User: The target is a putative glyceraldehyde-3-phosphate dehydrogenase from Pseudomonadota.

Target sequence: MSKTPVIVCTAHRGVVFGDTKNPKKNPIKLKNARMCLYWPSEIGGVFGLGDVGPNADTKISATLSKIELRDVTAVFAVSSEAVKAWKKAPVQGRS

Starting minibinder: MTYHERLERAAFEVLVEVGFSRARARRGAEKLLAYVPDDPKRNGLSDEEIRQMASEMVRRAMNQ

Backbone model:
């Protein structure tokens, strides 16, 4: 089955980008997941992270090969531009 | 309009009200609702109920 890139929001401050085979499932499993640890105000929150992706001032975690998220509050589609930005973002800041 | 279409339009309007450009609000509402299923049983909800649901969804996403 093909994997779909998504951003998952959780009840406890989680904002997590990753690939899923089932974006409508809760709990949701993500592969190659990266968490947003901090975003600057100009990003526009999760909406900007899904639309254009992280910028140089956004702090993104190291990659987790697999994660299951249980308290899902939203699942966002992610533009192809944003996917590229997420995948090339350095760990926890500017490089 | 279907329940999903009404919810997406309401989310767009809420995003514009909180300061997103119309273009960014359109794309944001589409992405927020992409995996929310339509539900014909909810076609009878009032416009105010739909607006409250959309407002809560946007608020929760913004407060991450």
């Amino acid at each position: 089955m093909s994997k779909t890139p998504v951003i998952v929001c959780t009840a406890h401050r989680g904002v997590v980008f990753g690939d899923t085979k089932n974006p409508k499932k809760n709990p949701i499993k993500l592969k190659n997941a990266r968490m947003c640890l901090y975003w600057p105000s100009e990003i526009g929150g999760v909406f900007g992270l899904g639309d254009v992706g992280p910028n140089a001032d956004t702090k993104i975690s190291a990659t987790l090969s697999k994660i299951e998220l249980r308290d899902v509050t939203a699942v966002f589609a992610v533009s192809s531009e944003a996917v590229k930005a997420w995948k090339k973002a350095p760990v926890q800041g500017r490089s | 309009m279907t329940y999903h279409e009404r919810l997406e339009r309401a989310a767009f309007e809420v995003l514009v009200e909180v300061g997103f450009s119309r273009a960014r609000a359109r794309r944001g509402a589409e992405k927020l609702l992409a995996y929310v299923p339509d539900d014909p049983k909810r076609n009878g909800l009032s416009d105010e109920e739909i607006r409250q649901m959309a407002s809560e969804m946007v608020r929760r996403a913004m407060n991450q």

All structures and outcomes here are computed predictions, untested by experiment.

The binder's loop residue Tyr35 rests against the target's Val6, Pro23, Lys24, Val75 and Ala77. What does Tyr35 to Phe do?

Reply: Predicted binding is about the same, so the starting design remains the incumbent, the best so far. Phe leaves the target's Lys24, keeps the other contacts and adds Thr4 and Phe76. The hydroxyl appears dispensable on this largely nonpolar patch.

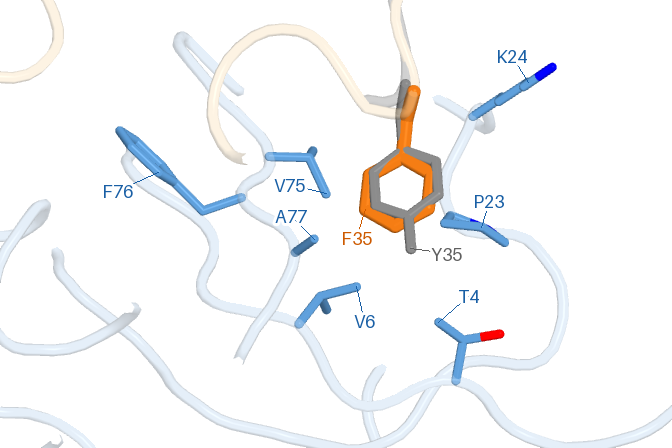
Tyr35 to Phe, with the old side chain gray, the new one orange, and target residues including Val6, Pro23 and Val75 blue. The close-ups each come from a single predicted structure, whose polar contacts are dashed; the discussion ignores those that don't recur across predictions.

User: Val58, in the binder's third helix, only grazes the target's Phe47. How does Val58 to Ile fare?

Reply: Affinity is expected to stay much as it is, and the incumbent stands. The extra carbon lets Ile settle against Phe47, but the binder's Gln64 loses its hydrogen bond to the backbone of target Thr10. The gain and loss may offset each other.

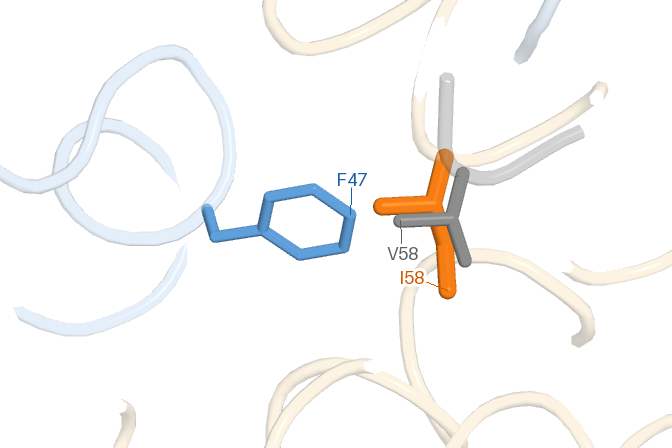
Val58 to Ile beside the target's Phe47.

User: What about Tyr35 to Asn, where the binder's ring covers the target's Val6, Pro23 and Val75?

Reply: This substitution is predicted to diminish binding sharply. The mutant has no reliably placed complex, so its contacts are unknown. A short, polar amide is probably a poor replacement for a broad ring on nonpolar side chains.

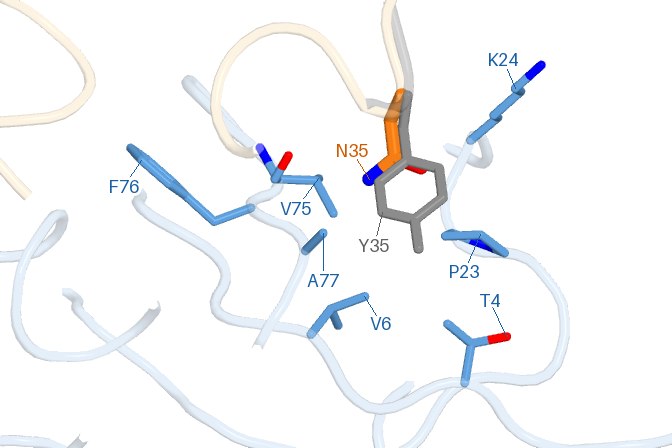
Tyr35 to Asn, overlaid on the incumbent's pose near target Val6, Pro23 and Val75.

User: And Tyr35 to Arg, facing that same patch?

Reply: The predicted effect is strongly negative, with no dependable binding arrangement. Arg has ample reach, but it would likely bring a charge onto a hydrophobic surface, close to the target's positive Lys24.

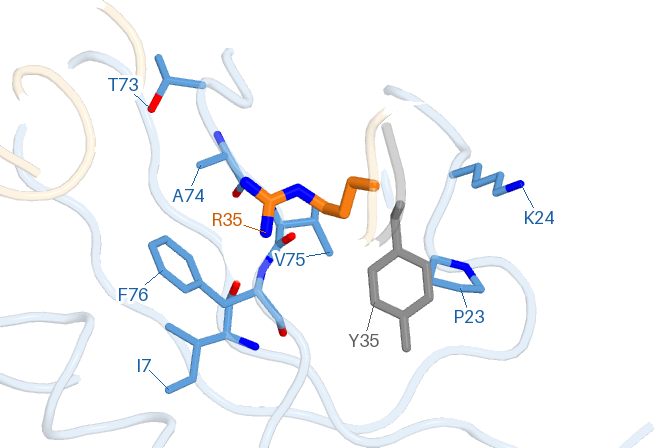
Tyr35 to Arg, superimposed on the incumbent's pose near target Pro23, Lys24 and Val75.

User: What happens on that patch with Tyr35 to Trp?

Reply: It is expected to reduce affinity greatly. Trp still meets the target's Val6, Pro23, Val75 and Ala77, and trades Lys24 for Thr4. These contacts resemble those of Phe and do not explain the drop, though the larger ring may fit less comfortably.

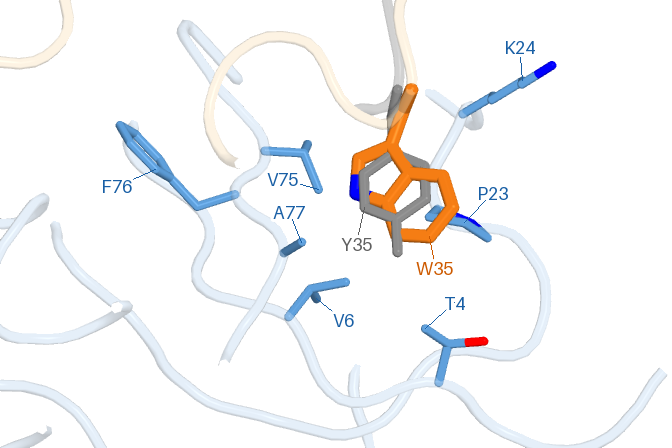
Tyr35 to Trp among the target's Thr4, Val6, Pro23 and Val75.

User: Arg27, in the binder's second helix, lies against the target's Asp51 and forms a salt bridge with it. What follows from Arg27 to Gln?

Reply: Binding is predicted to diminish steeply, and the mutant cannot be placed with confidence. Gln is shorter and neutral, so losing the salt bridge is a plausible cause.

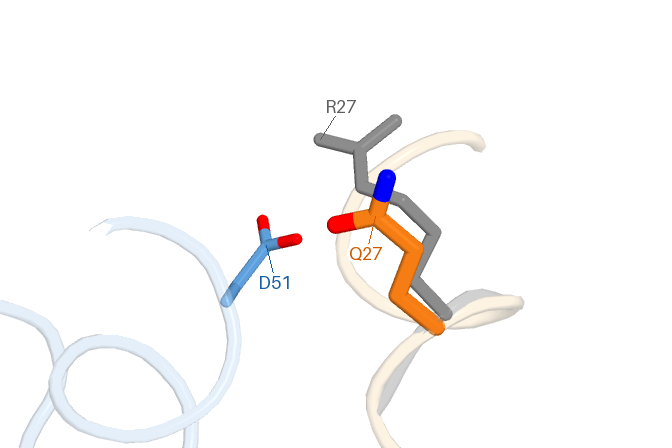
Arg27 to Gln, laid over the incumbent's pose beside target Asp51.

User: Back at the binder's contact with target Val6, Pro23 and Val75, how does Tyr35 to Met compare?

Reply: The predicted effect is heavily negative, leaving the bound arrangement uncertain, and Tyr stays. Hydrophobicity alone seems insufficient. Taken together, the substitutions here suggest a need for a flat aromatic ring of about the size of Tyr or Phe.

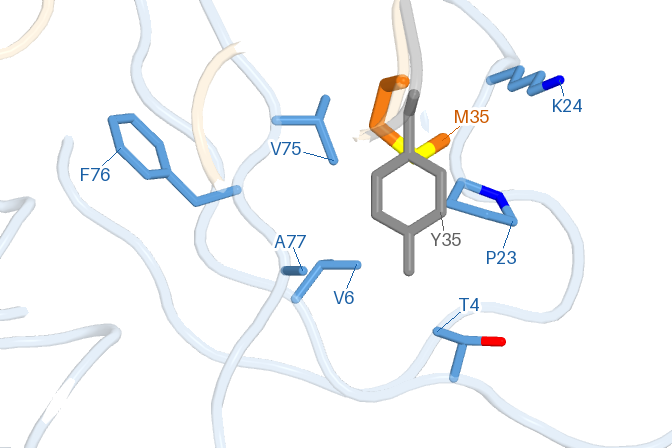
Tyr35 to Met, overlaid on the incumbent's pose near target Val6, Val75 and Ala77.

User: Leu32, in the binder's second helix, contacts the target's Phe47 and Phe76. What does Leu32 to Arg do?

Reply: This mutant is expected to have far lower affinity, and no trustworthy complex emerges. Leu suits those aromatic rings, whereas Arg would probably have to bury its charge without a partner.

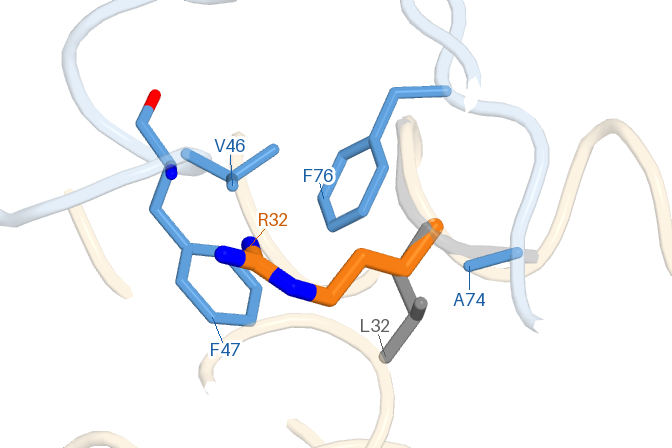
Leu32 to Arg, superimposed on the incumbent's pose by target Phe47 and Phe76.

User: Ala61 touches the same target rings from the binder's third helix. What about Ala61 to Ile?

Reply: It is predicted to diminish binding severely. The placement is too uncertain to give new contacts, but crowding is a reasonable guess: a bulky, branched side chain may not fit where a methyl group does.

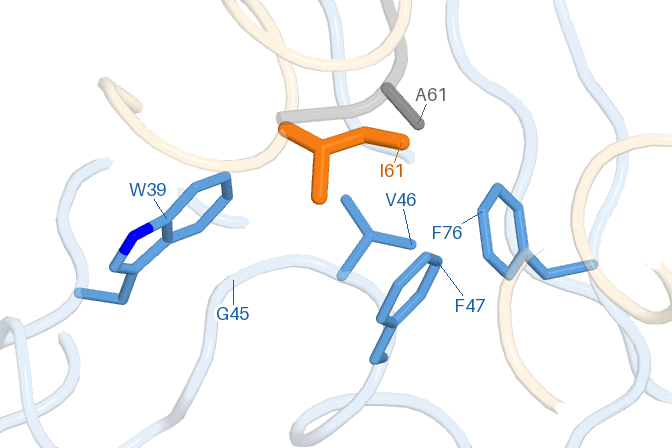
Ala61 to Ile near the target's Trp39, Val46, Phe47 and Phe76.

User: The binder's terminal Gln64 sits against target Cys9, Val15 and Val46 and hydrogen bonds to the backbone of Thr10 and Gly14. How does Gln64 to Asp fare?

Reply: A large reduction in affinity is expected, with no well-defined binding mode. Asp is shorter and charged, and its side chain cannot donate hydrogen bonds, so it probably fails to reproduce the amide's hold on the target backbone.

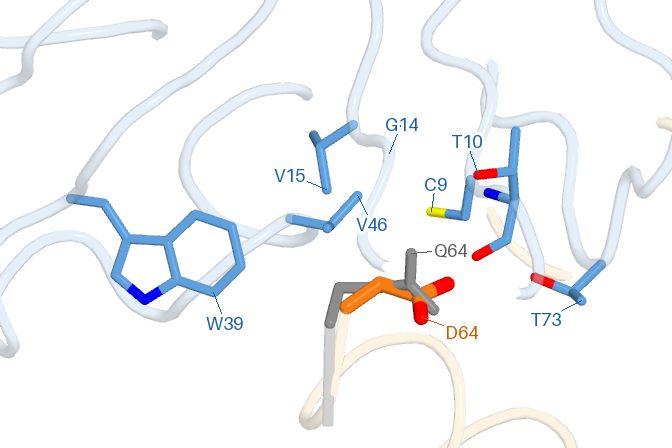
Gln64 to Asp, laid over the incumbent's pose among target Cys9, Thr10, Gly14 and Val15.

User: Leu33, in the binder's second helix, has no consistent contact with the target. What comes of Leu33 to Ile?

Reply: The substitution is predicted to boost binding, and this mutant becomes the incumbent. Ile makes no lasting target contact either, while the binder's Arg24 loses a hydrogen bond to the backbone of target Ile43. The contacts do not account for the gain; altered packing within the binder is one possibility.

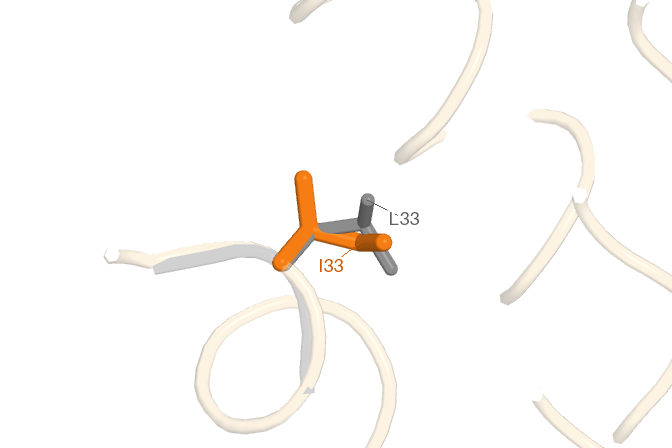
Leu33 to Ile, with no target residue close enough to show.

User: Lys31, in the same binder helix, touches target Gly50, Ala77 and Ser79, forms a salt bridge with Asp51 and shares a backbone-to-backbone hydrogen bond with Ala77. With Ile33 in place, what does Lys31 to Arg do?

Reply: It is expected to enhance affinity, so the incumbent now carries both Arg31 and Ile33. Arg keeps the salt bridge and the Ala77 interactions, and leans on Asp51 instead of Gly50 and Ser79. The binder's Tyr35 also loses touch with target Lys24. Arg's broad guanidinium group may fit against Asp51 better than Lys's amine does.

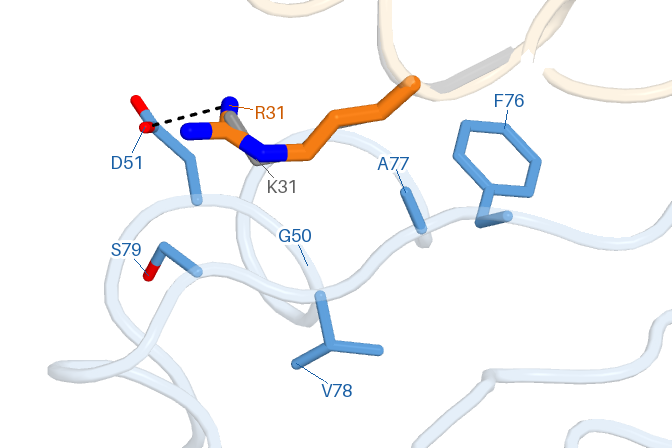
Lys31 to Arg near the target's Gly50, Asp51, Ala77 and Ser79.

User: The binder's Arg27 also pairs with target Asp51. What about Arg27 to Glu?

Reply: The predicted effect is strongly negative, and the mutant's position on the target is unresolved. Glu would remove the salt bridge and could repel Asp51. Since neutral Gln also fares badly, losing Arg may be damaging even without repulsion.

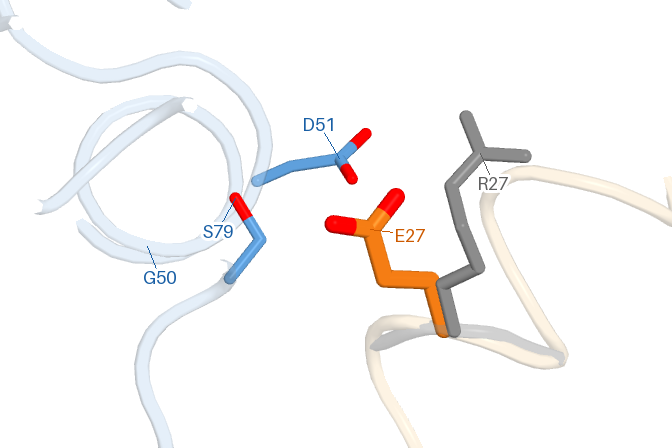
Arg27 to Glu, overlaid on the incumbent's pose near target Gly50, Asp51 and Ser79.

User: The binder's Arg31 has a salt bridge to target Asp51 and a backbone hydrogen bond to Ala77. How does Arg31 to Met compare?

Reply: The predicted effect is roughly neutral, and the incumbent keeps Arg. Met gives up the salt bridge but retains the backbone bond and touches the target's Gly50, Asp51 and Ala77. Charge therefore seems optional here, with packing perhaps making up for its loss.

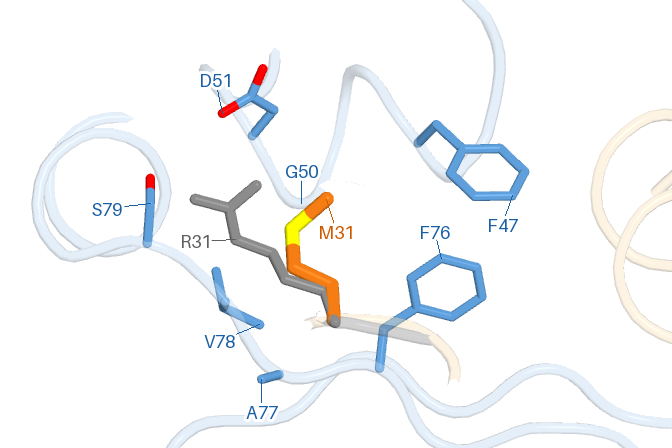
Arg31 to Met beside the target's Gly50, Asp51 and Ala77.

User: Gly28, in the binder's second helix, just brushes target Phe47. What happens with Gly28 to Lys?

Reply: It is expected to reduce affinity, so Gly stays. Lys reaches Phe47 and forms a salt bridge with target Asp51, but other binder residues shift: Phe20 leaves target Phe47, Gln64 leaves target Val46, and Arg31 rests on target Ser79 instead of Asp51. The long side chain may disturb more than it adds.

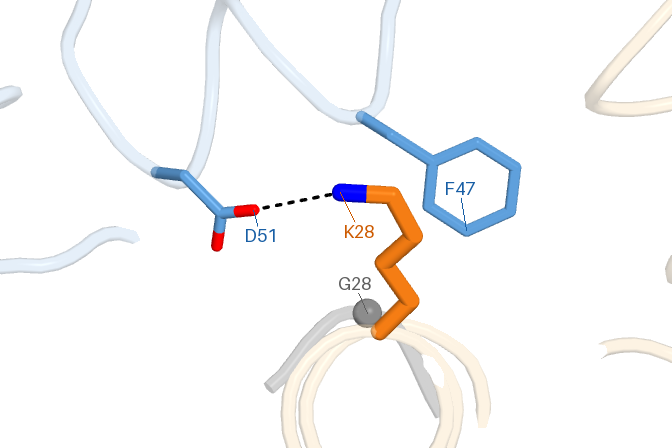
Gly28 to Lys by the target's Phe47 and Asp51.

User: Ala34, at the end of that binder helix, lightly touches target Lys24 and Ala77. What does Ala34 to Ser do?

Reply: Binding is predicted to diminish, and Ala is retained. Ser makes the same faint contacts, and the binder's Tyr35 regains target Lys24, so the interface offers no clear explanation. Ser's weaker preference for helices may be responsible.

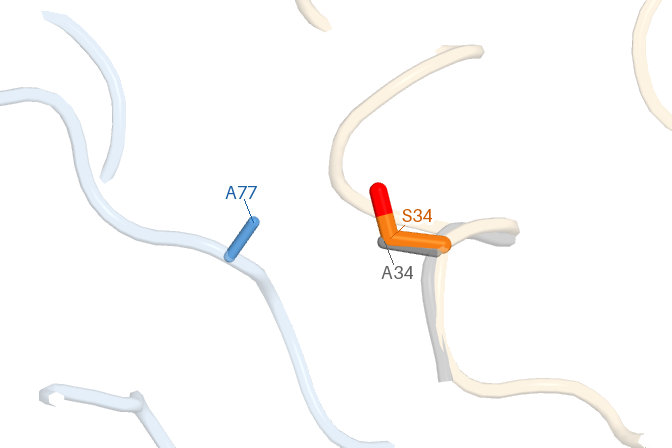
Ala34 to Ser next to the target's Ala77.

User: Arg60, in the binder's third helix, only skims target Thr73 in the incumbent. How does Arg60 to Ala fare?

Reply: Expected affinity is essentially unchanged, and the substitution is not carried forward. Ala has no persistent target contact, which suggests that Arg's touch on Thr73 contributes little.

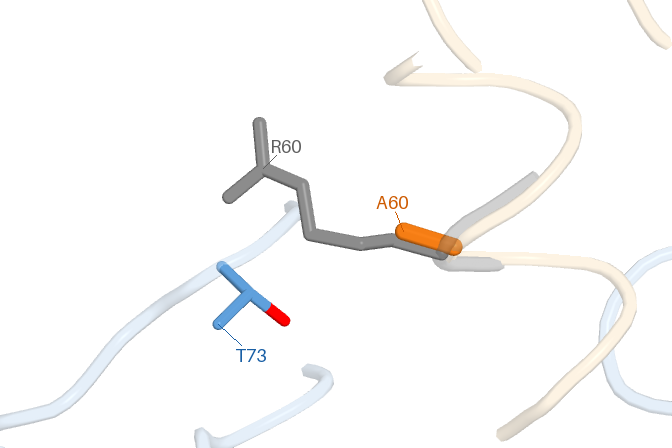
Arg60 to Ala near the target's Thr73.

User: Which design is best overall?

Reply: It is the incumbent carrying Leu33 to Ile and Lys31 to Arg, which together are expected to enhance affinity greatly over the start. Its interface is predicted with confidence.

Final sequence: MTYHERLERAAFEVLVEVGFSRARARRGAERLIAYVPDDPKRNGLSDEEIRQMASEMVRRAMNQ

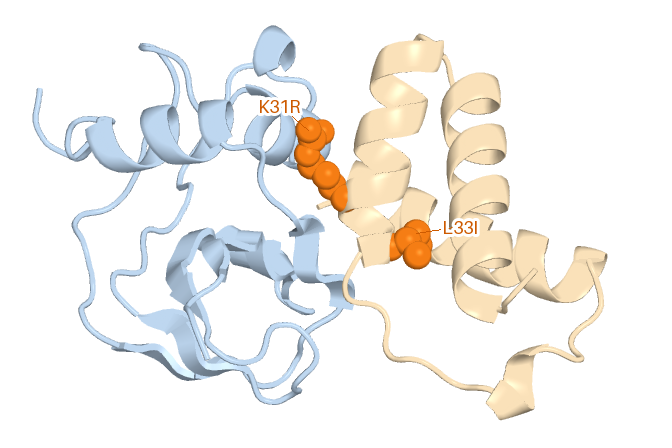
The whole final complex, with the target pale blue, the binder pale orange, and the binder's Arg31 and Ile33 side chains as orange spheres.

User: What does this target want from a binder?

Reply: The predictions favor a closely fitted hydrophobic core. The binder's Leu15, Phe20, Leu32, Ala61 and Met62 surround target Phe47, with Leu32 and Ala61 also meeting Phe76. Binder position 32 appears to need a nonpolar side chain, and positions 28 and 61 small residues. At position 35, Tyr or Phe suits the target's Val6, Pro23 and Val75 patch.

Around that core, they favor the binder's Arg27 paired with target Asp51, and Arg or Met at position 31, whose backbone bonds to target Ala77. The binder's Gln64 holds the backbone of target Thr10 and Gly14, while its own backbone and that of Asn63 bond to target Arg13. Binder Ile33 and Ala34 are preferred despite little or no direct contact, and positions 58 and 60 show some latitude.

The predictions argue against putting charge into the core, adding bulk at binder positions 28 or 61, removing or enlarging the ring at 35, and giving up the polar interactions of Arg27 or Gln64.